# Shaping a minibinder for a ParB/Sulfiredoxin domain-containing protein

Our target was a ParB/Sulfiredoxin domain-containing protein.

Target sequence: MTKTFMMKLSKLQPSQLYISSEKLAEVMKTFDSANPEIIEPIPIKQLGNELIFVDGHTRAFAAFLHNFSEVPVYWEDEELDWDAYEICVAWCKKERIHTIADLKNKVVSQKDYEILWYRRCEEMQQNLAKRQQKEGNMTNHKNFDCTEQL

Starting binder sequence: DDEVDIEMEDVDDEAGLQRLLQRIIQRARQIARRRRNPNIRFRFRFRFRGREARVVLRGRDVLNPERAERMLRFFFLQALRGVGTLRPPWDD

Co-folded model of the target and the binder:
Amino acid sequence: MTKTFMMKLSKLQPSQLYISSEKLAEVMKTFDSANPEIIEPIPIKQLGNELIFVDGHTRAFAAFLHNFSEVPVYWEDEELDWDAYEICVAWCKKERIHTIADLKNKVVSQKDYEILWYRRCEEMQQNLAKRQQKEGNMTNHKNFDCTEQL
Amino acid sequence: DDEVDIEMEDVDDEAGLQRLLQRIIQRARQIARRRRNPNIRFRFRFRFRGREARVVLRGRDVLNPERAERMLRFFFLQALRGVGTLRPPWDD
């Protein structure tokens, strides 16, 4: 059973650059402004000396907008795609996004979110796939090439 | 709570992948609506060119078909990297 606890939003480093305005509106419809404890707990993990969001940026941003300083969290037990997460956190830091509050100017339409975030992540993963094939170690099987027929 | 397994067929090209994703997401949406359980989990299993991935999406993800498709495509790209099924960096 996953144990939950309250954590200050100011201690959590974002791992995404944008918030969808449509997803935010949906989250806000069910938000209890008086009781942050009922927020679905947000998965976090350690990266170096920092605690990062694994997921749940929309819920955390909604909590920020309701003037909550803390949210319920839990330690993600799944293994993360660390190559991808490190890149995403680095993107946030480069744009000076260190807390959820720093996403206040990054709320975009769902259509822009799909281009600015999902396409970005897709391209990053394609670049990682090309790097793995270039290194050509124990995965040097020629039965698939990501440029071939997807 | 509730957990549903959805097995995916092998696909050979982009058009086949697109049709498969649309079909399985639509099936998952219908189940999610009937169960009325926001914590329902859908286990998608797919195989492409000898690589296998297992992906878990929540009911809220499958009720948004564009999101569900994007998440499944991301896991598909992970399978091409040969890294197995790892938690991807995206919100919701």

Every structure and outcome here was computed, and none was confirmed by experiment.

## The binder's loops and third helix

We began with Arg49Leu, in a binder loop where arginine rested against target Gln149. The mutant scored about level with the starting design, which remained the current lead. Leucine found no lasting partner, so that contact probably mattered little.

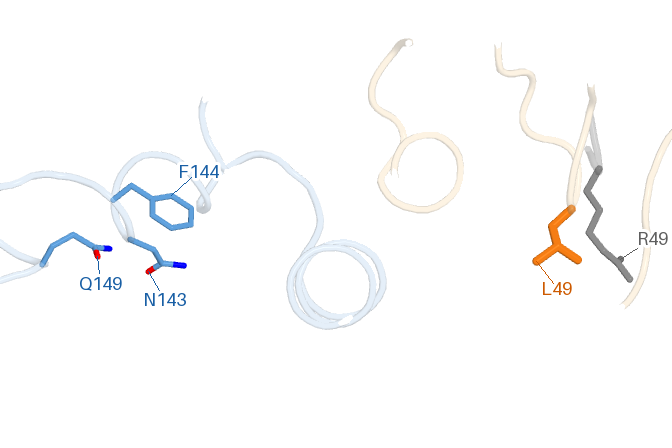
Arg49Leu near target Asn143, Phe144 and Gln149, with the old side chain gray, the new one orange and target residues blue. Only one of the repeated predictions is pictured each time, with dashes for its possible hydrogen bonds; the description keeps to bonds found in a majority of the models.

Next came Arg49Asn/Arg81Met. Binder Arg81, on the third helix, formed a salt bridge with target Asp81, hydrogen-bonded to Gln125 and lay against Leu128 and Ala129. This pair scored below the current lead and could not be placed reliably on the target. Methionine's lack of charge was a plausible cause.

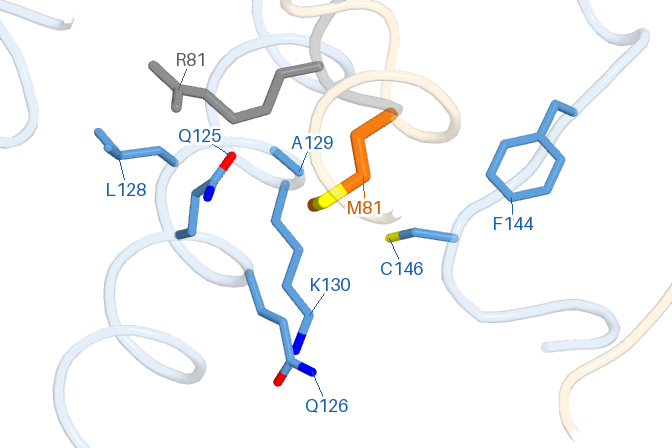
Arg81Met overlaid on the earlier pose, near target Gln125, Leu128 and Ala129.

Leu86His changed a residue in the binder's tail that nestled against target Glu79, Leu80 and Asp81. It scored below the current lead. No dependable pose emerged; perhaps a polar ring could not reproduce leucine's packing.

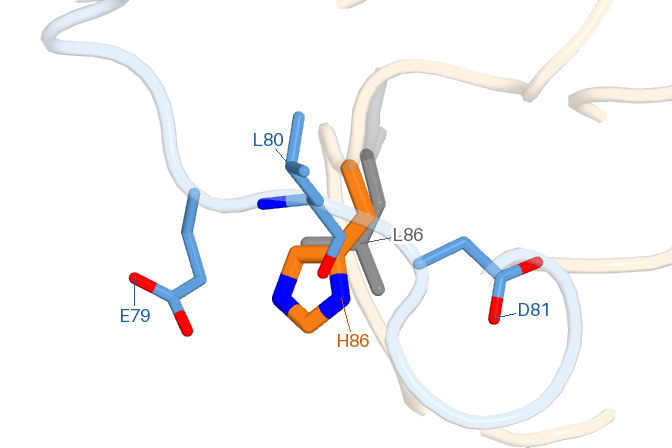
Leu86His beside target Glu79, Leu80 and Asp81.

Asp13His/Arg81Leu/Pro89Ile/Asp91Arg reached further along the tail. Binder Asp13 had no steady partner, Pro89 touched target Ala84, Tyr85 and Cys88, and binder Asp91 hydrogen-bonded to target Thr58 and the backbone of Gly56 and His57. The score fell below the current lead's, with the pose unresolved. Backbone amides often welcome a small oxygen-bearing side chain, making arginine at 91 one suspect among several.

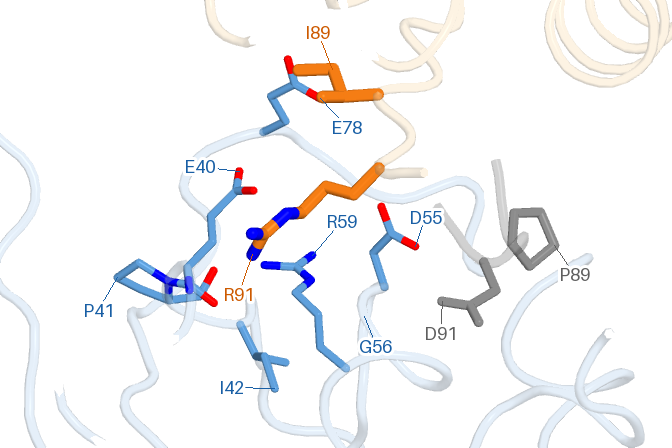
Asp91Arg and Pro89Ile overlaid on the earlier pose, near target Glu40, Asp55, Gly56 and Arg59.

In Arg49His/Phe74Ser/Leu80Glu/Arg81Asp, both arginines changed along with binder Phe74, which lay against target Cys121 and Gln125, and binder Leu80, which grazed target Leu150. The mutant came in below the current lead. Its placement was uncertain, but lost packing or repulsion from target Asp81 could have contributed.

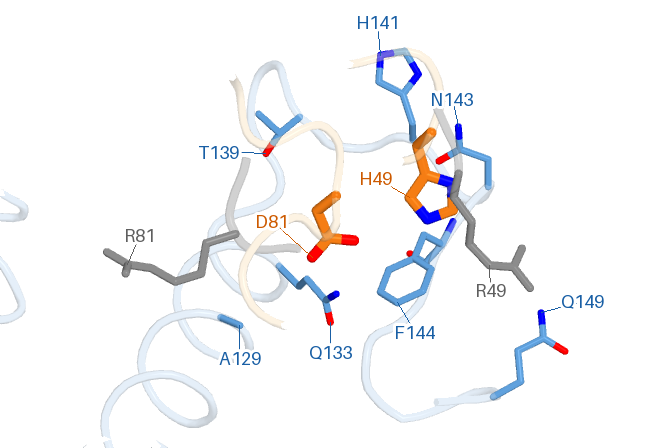
Arg81Asp and Arg49His overlaid on the earlier pose, near target Ala129, Gln133 and Gln149.

Glu14Asp/Arg81Tyr paired a first-helix position lacking stable contacts with the arginine that bridged to target Asp81. It scored below the current lead and yielded no convincing pose. Tyrosine could not supply a positive charge, which may have been the cost.

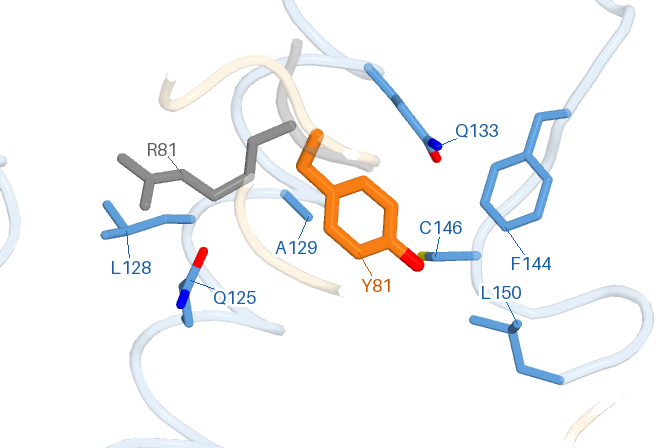
Arg81Tyr overlaid on the earlier pose, near target Gln125, Leu128 and Ala129.

Pro89Met/Asp91His altered only the tail, where it met target Tyr85 and the Gly56 to Thr58 stretch. The result landed below the current lead, without a trustworthy pose. Proline's rigidity or aspartate's hydrogen bonds might have been missed.

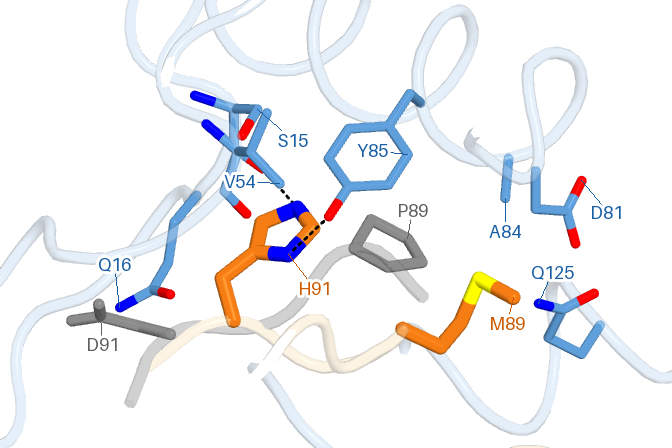
Asp91His and Pro89Met with target Gln16, Val54, Ala84 and Tyr85.

Then came Leu77Ile/Arg87Leu. Binder Leu77 leaned on target Glu122, Gln125 and Gln126, while binder Arg87 formed salt bridges with target Asp55, Glu76 and Glu78. This mutant scored below the current lead. Its position was unclear, though leucine seemed a poor match for those acids, and isoleucine's branching may also have strained the helix.

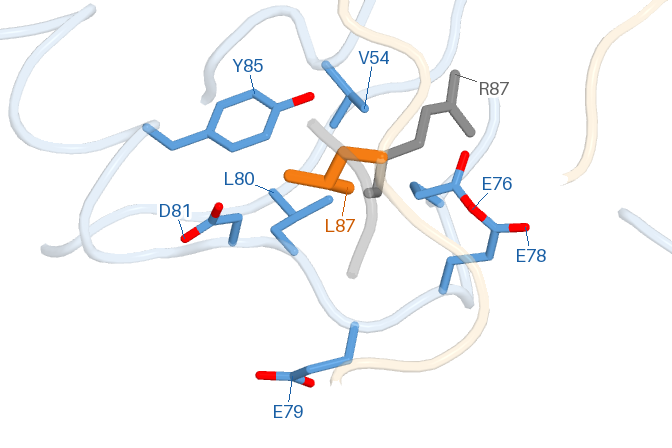
Arg87Leu overlaid on the earlier pose, near target Val54, Glu76 and Glu78.

Arg81Lys/Asp92Ala kept the charge facing target Asp81 and trimmed the binder's terminal residue, which hydrogen-bonded to target Asp55 and Thr58. The pair scored below the current lead, leaving no reliable contacts to inspect. Lysine may have lacked arginine's hydrogen-bonding geometry, or alanine may have loosened the tail.

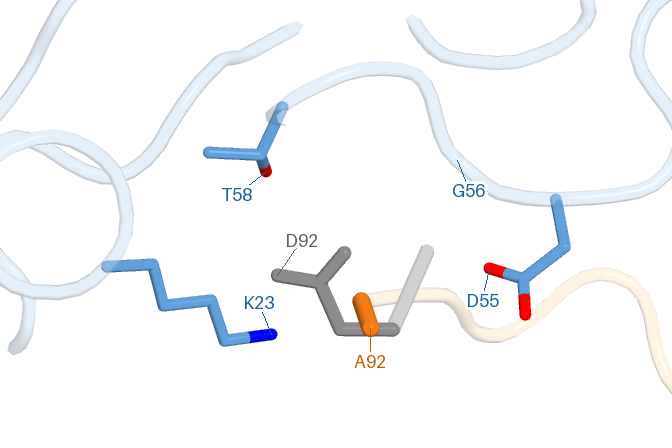
Asp92Ala near target Lys23, Asp55, Gly56 and Thr58.

## Along the third helix

Phe76Ala removed a binder ring that had no lasting contact with the target. It scored above the current lead and took its place. Alanine had no steady partner either, but binder Arg81 gained a backbone hydrogen bond with target Gln132. The benefit was presumably indirect, since contacts at 76 did not explain it.

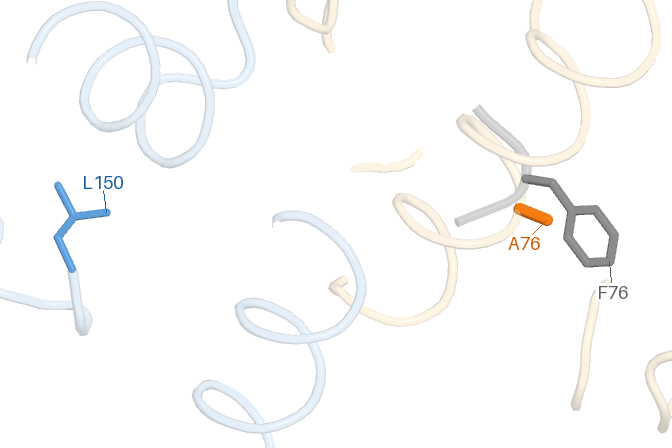
Phe76Ala near target Leu150.

On that background, Arg70Asn replaced an arginine that lay against target Tyr118 and formed a salt bridge with Glu114. The score dropped below the current lead's. No firm pose was found; asparagine probably lacked the reach and charge this site favored.

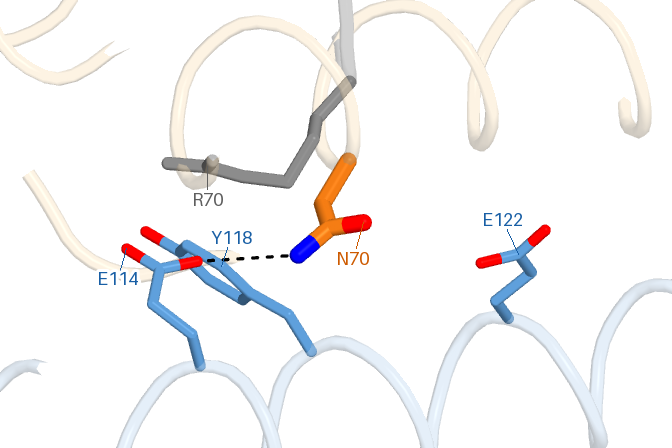
Arg70Asn with target Glu114, Tyr118 and Glu122.

Asp1Ser/Gln78Met changed the binder's first residue, which had no stable partner, and a glutamine hydrogen-bonded to target Asp81. This mutant scored far above the current lead, and both swaps were carried forward. Binder Ser1 stayed free, and Met78 only brushed target Asp81 and Gln125. The binder shifted, however: its Leu86 lost its packing, while on its strands Arg43 and Arg54 formed salt bridges with target Glu78, and binder Val56 settled against that same acid. This new footing likely explained the gain, though neither swap was tested alone.

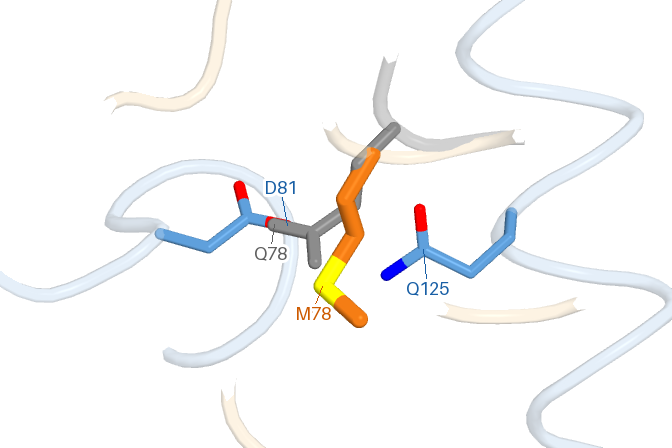
Gln78Met beside target Asp81 and Gln125.

Phe74Met/Asp92Glu followed. Binder Phe74 now touched target Cys121, Glu122 and Gln125, and binder Asp92 hydrogen-bonded along target Asp55 to Arg59. The mutant scored below the current lead. Methionine still met target Cys121 and Glu122, but glutamate merely skimmed Lys23 and Tyr118, and the pose moved, breaking the strand contacts with target Glu78. The longer acid may have fitted the tail's site poorly.

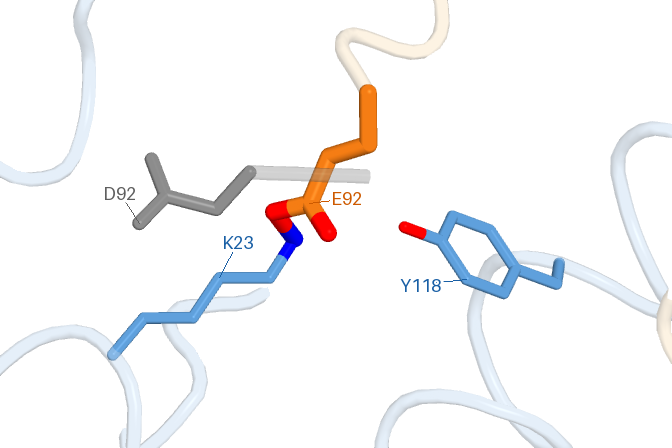
Asp92Glu near target Lys23 and Tyr118, with the old binder overlaid on the new pose.

## The strands, with the helix and tail

Arg43Asn/Arg54Asn replaced strand arginines that both paired with target Glu78, the first also with Asp77. It scored far below the current lead. Neither asparagine held a contact, and as the binder shifted, its Arg58 lost a salt bridge to target Glu40. This acidic stretch apparently favored long, positive side chains.

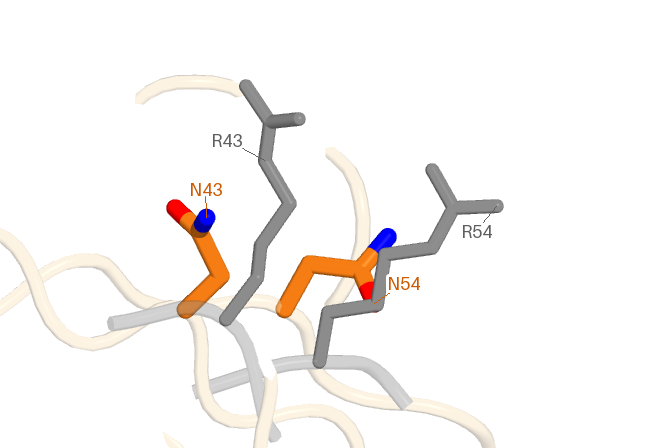
Arg43Asn and Arg54Asn, with the old binder overlaid on the new pose and no target residue close enough to draw.

Arg43Asn/Arg81Gln combined one of those swaps with a change to the helix arginine, then bonded to target Asp81, Gln125 and Gln132. The score ended far below the current lead's, and the pose was indeterminate. Losing salt bridges at separate sites was a likely reason, with each swap's share unknown.

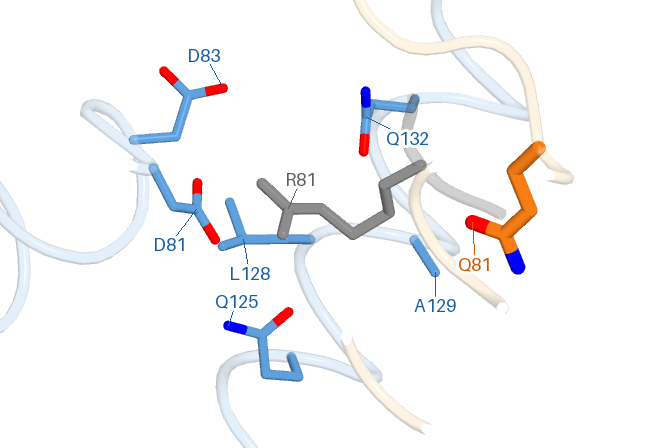
Arg81Gln overlaid on the earlier pose, near target Asp81, Asp83, Gln125 and Gln132.

Val56Arg/Arg67Thr/Phe74Met/Asp91Ser spanned strand, helix and tail. The valine touched target Glu78, the arginine sat near the positive target Lys23, the phenylalanine lay against target Cys121, Glu122 and Gln125, and the aspartate by now only grazed target Asp55. Scoring above the current lead, this mutant replaced it. Binder Arg56 formed salt bridges with target Glu76 and Glu78, while binder Ser91 hydrogen-bonded to target Asp55, Gly56 and His57, with backbone bonds to Gln16, Thr58 and Tyr113. Threonine lightly touched target Glu114 and Tyr118, and methionine rested on Cys121 and Glu122. New polar bonds and reduced repulsion plausibly helped, but no single swap could take the credit.

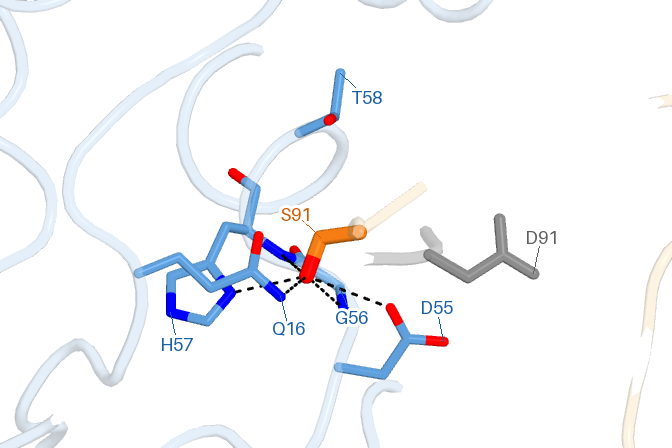
Asp91Ser among target Gln16, Asp55, Gly56, His57 and Thr58.

Arg87Tyr exchanged a tail arginine that now bridged to target Glu76. The score was essentially unchanged, so the current lead stayed. Tyrosine lay against target Val54 and Asp55 and hydrogen-bonded to the latter, perhaps offsetting the lost salt bridge.

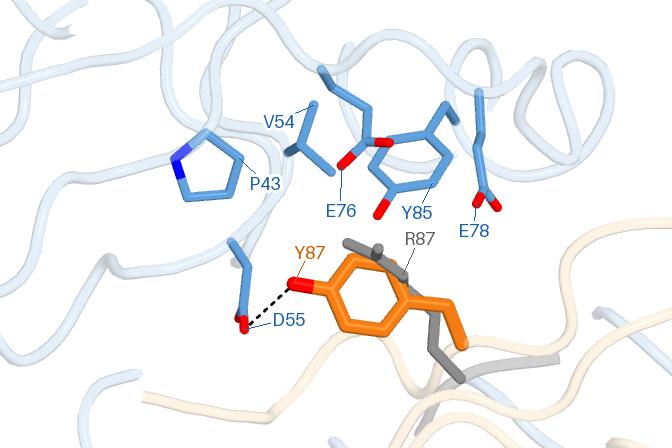
Arg87Tyr near target Val54, Asp55 and Glu76.

## The whole interface

The best design carried Asp1Ser/Val56Arg/Arg67Thr/Phe74Met/Phe76Ala/Gln78Met/Asp91Ser and scored far above the start.

Final binder sequence: SDEVDIEMEDVDDEAGLQRLLQRIIQRARQIARRRRNPNIRFRFRFRFRGREARVRLRGRDVLNPETAERMLRMFALMALRGVGTLRPPWSD

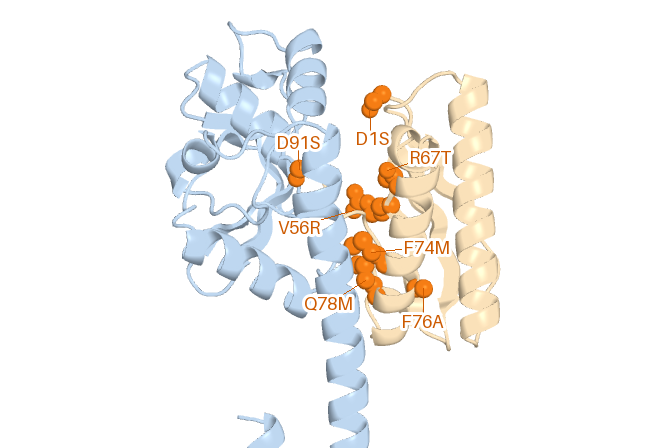
The final complex, with the target pale blue, the binder pale orange and side chains that differ from the start as orange spheres.

So what did this target want? The predictions favored positive charge on the binder's strands: arginines at 54 and 56 facing target Glu76 and Glu78, with binder Arg41 and Arg58 reaching target Glu40 and Asp55.

On the third helix, they favored arginine at 70, finally paired with target Glu122, and at 81, paired with target Asp81 and Asp83. Every mutant replacing binder Arg81 scored lower, though each carried other swaps. Between those arginines, binder Met74, Leu77 and Met78 supplied nonpolar packing, and alanine was preferred over phenylalanine at 76.

In the tail, the favored design kept Pro89 against target Cys121 and binder Trp90 against target Tyr113 and Tyr118, then fitted short polar residues, serine at 91 and aspartate at 92, along target Asp55 to Arg59. Binder position 87 accepted arginine or tyrosine.

The predictions argued against asparagine at 70, neutralizing strand positions 43 and 54 together, and, in the starting pose, histidine at 86. More tentatively, because those swaps came in combinations, they disfavored bulky residues at 91 and either lengthening or trimming the aspartate at 92.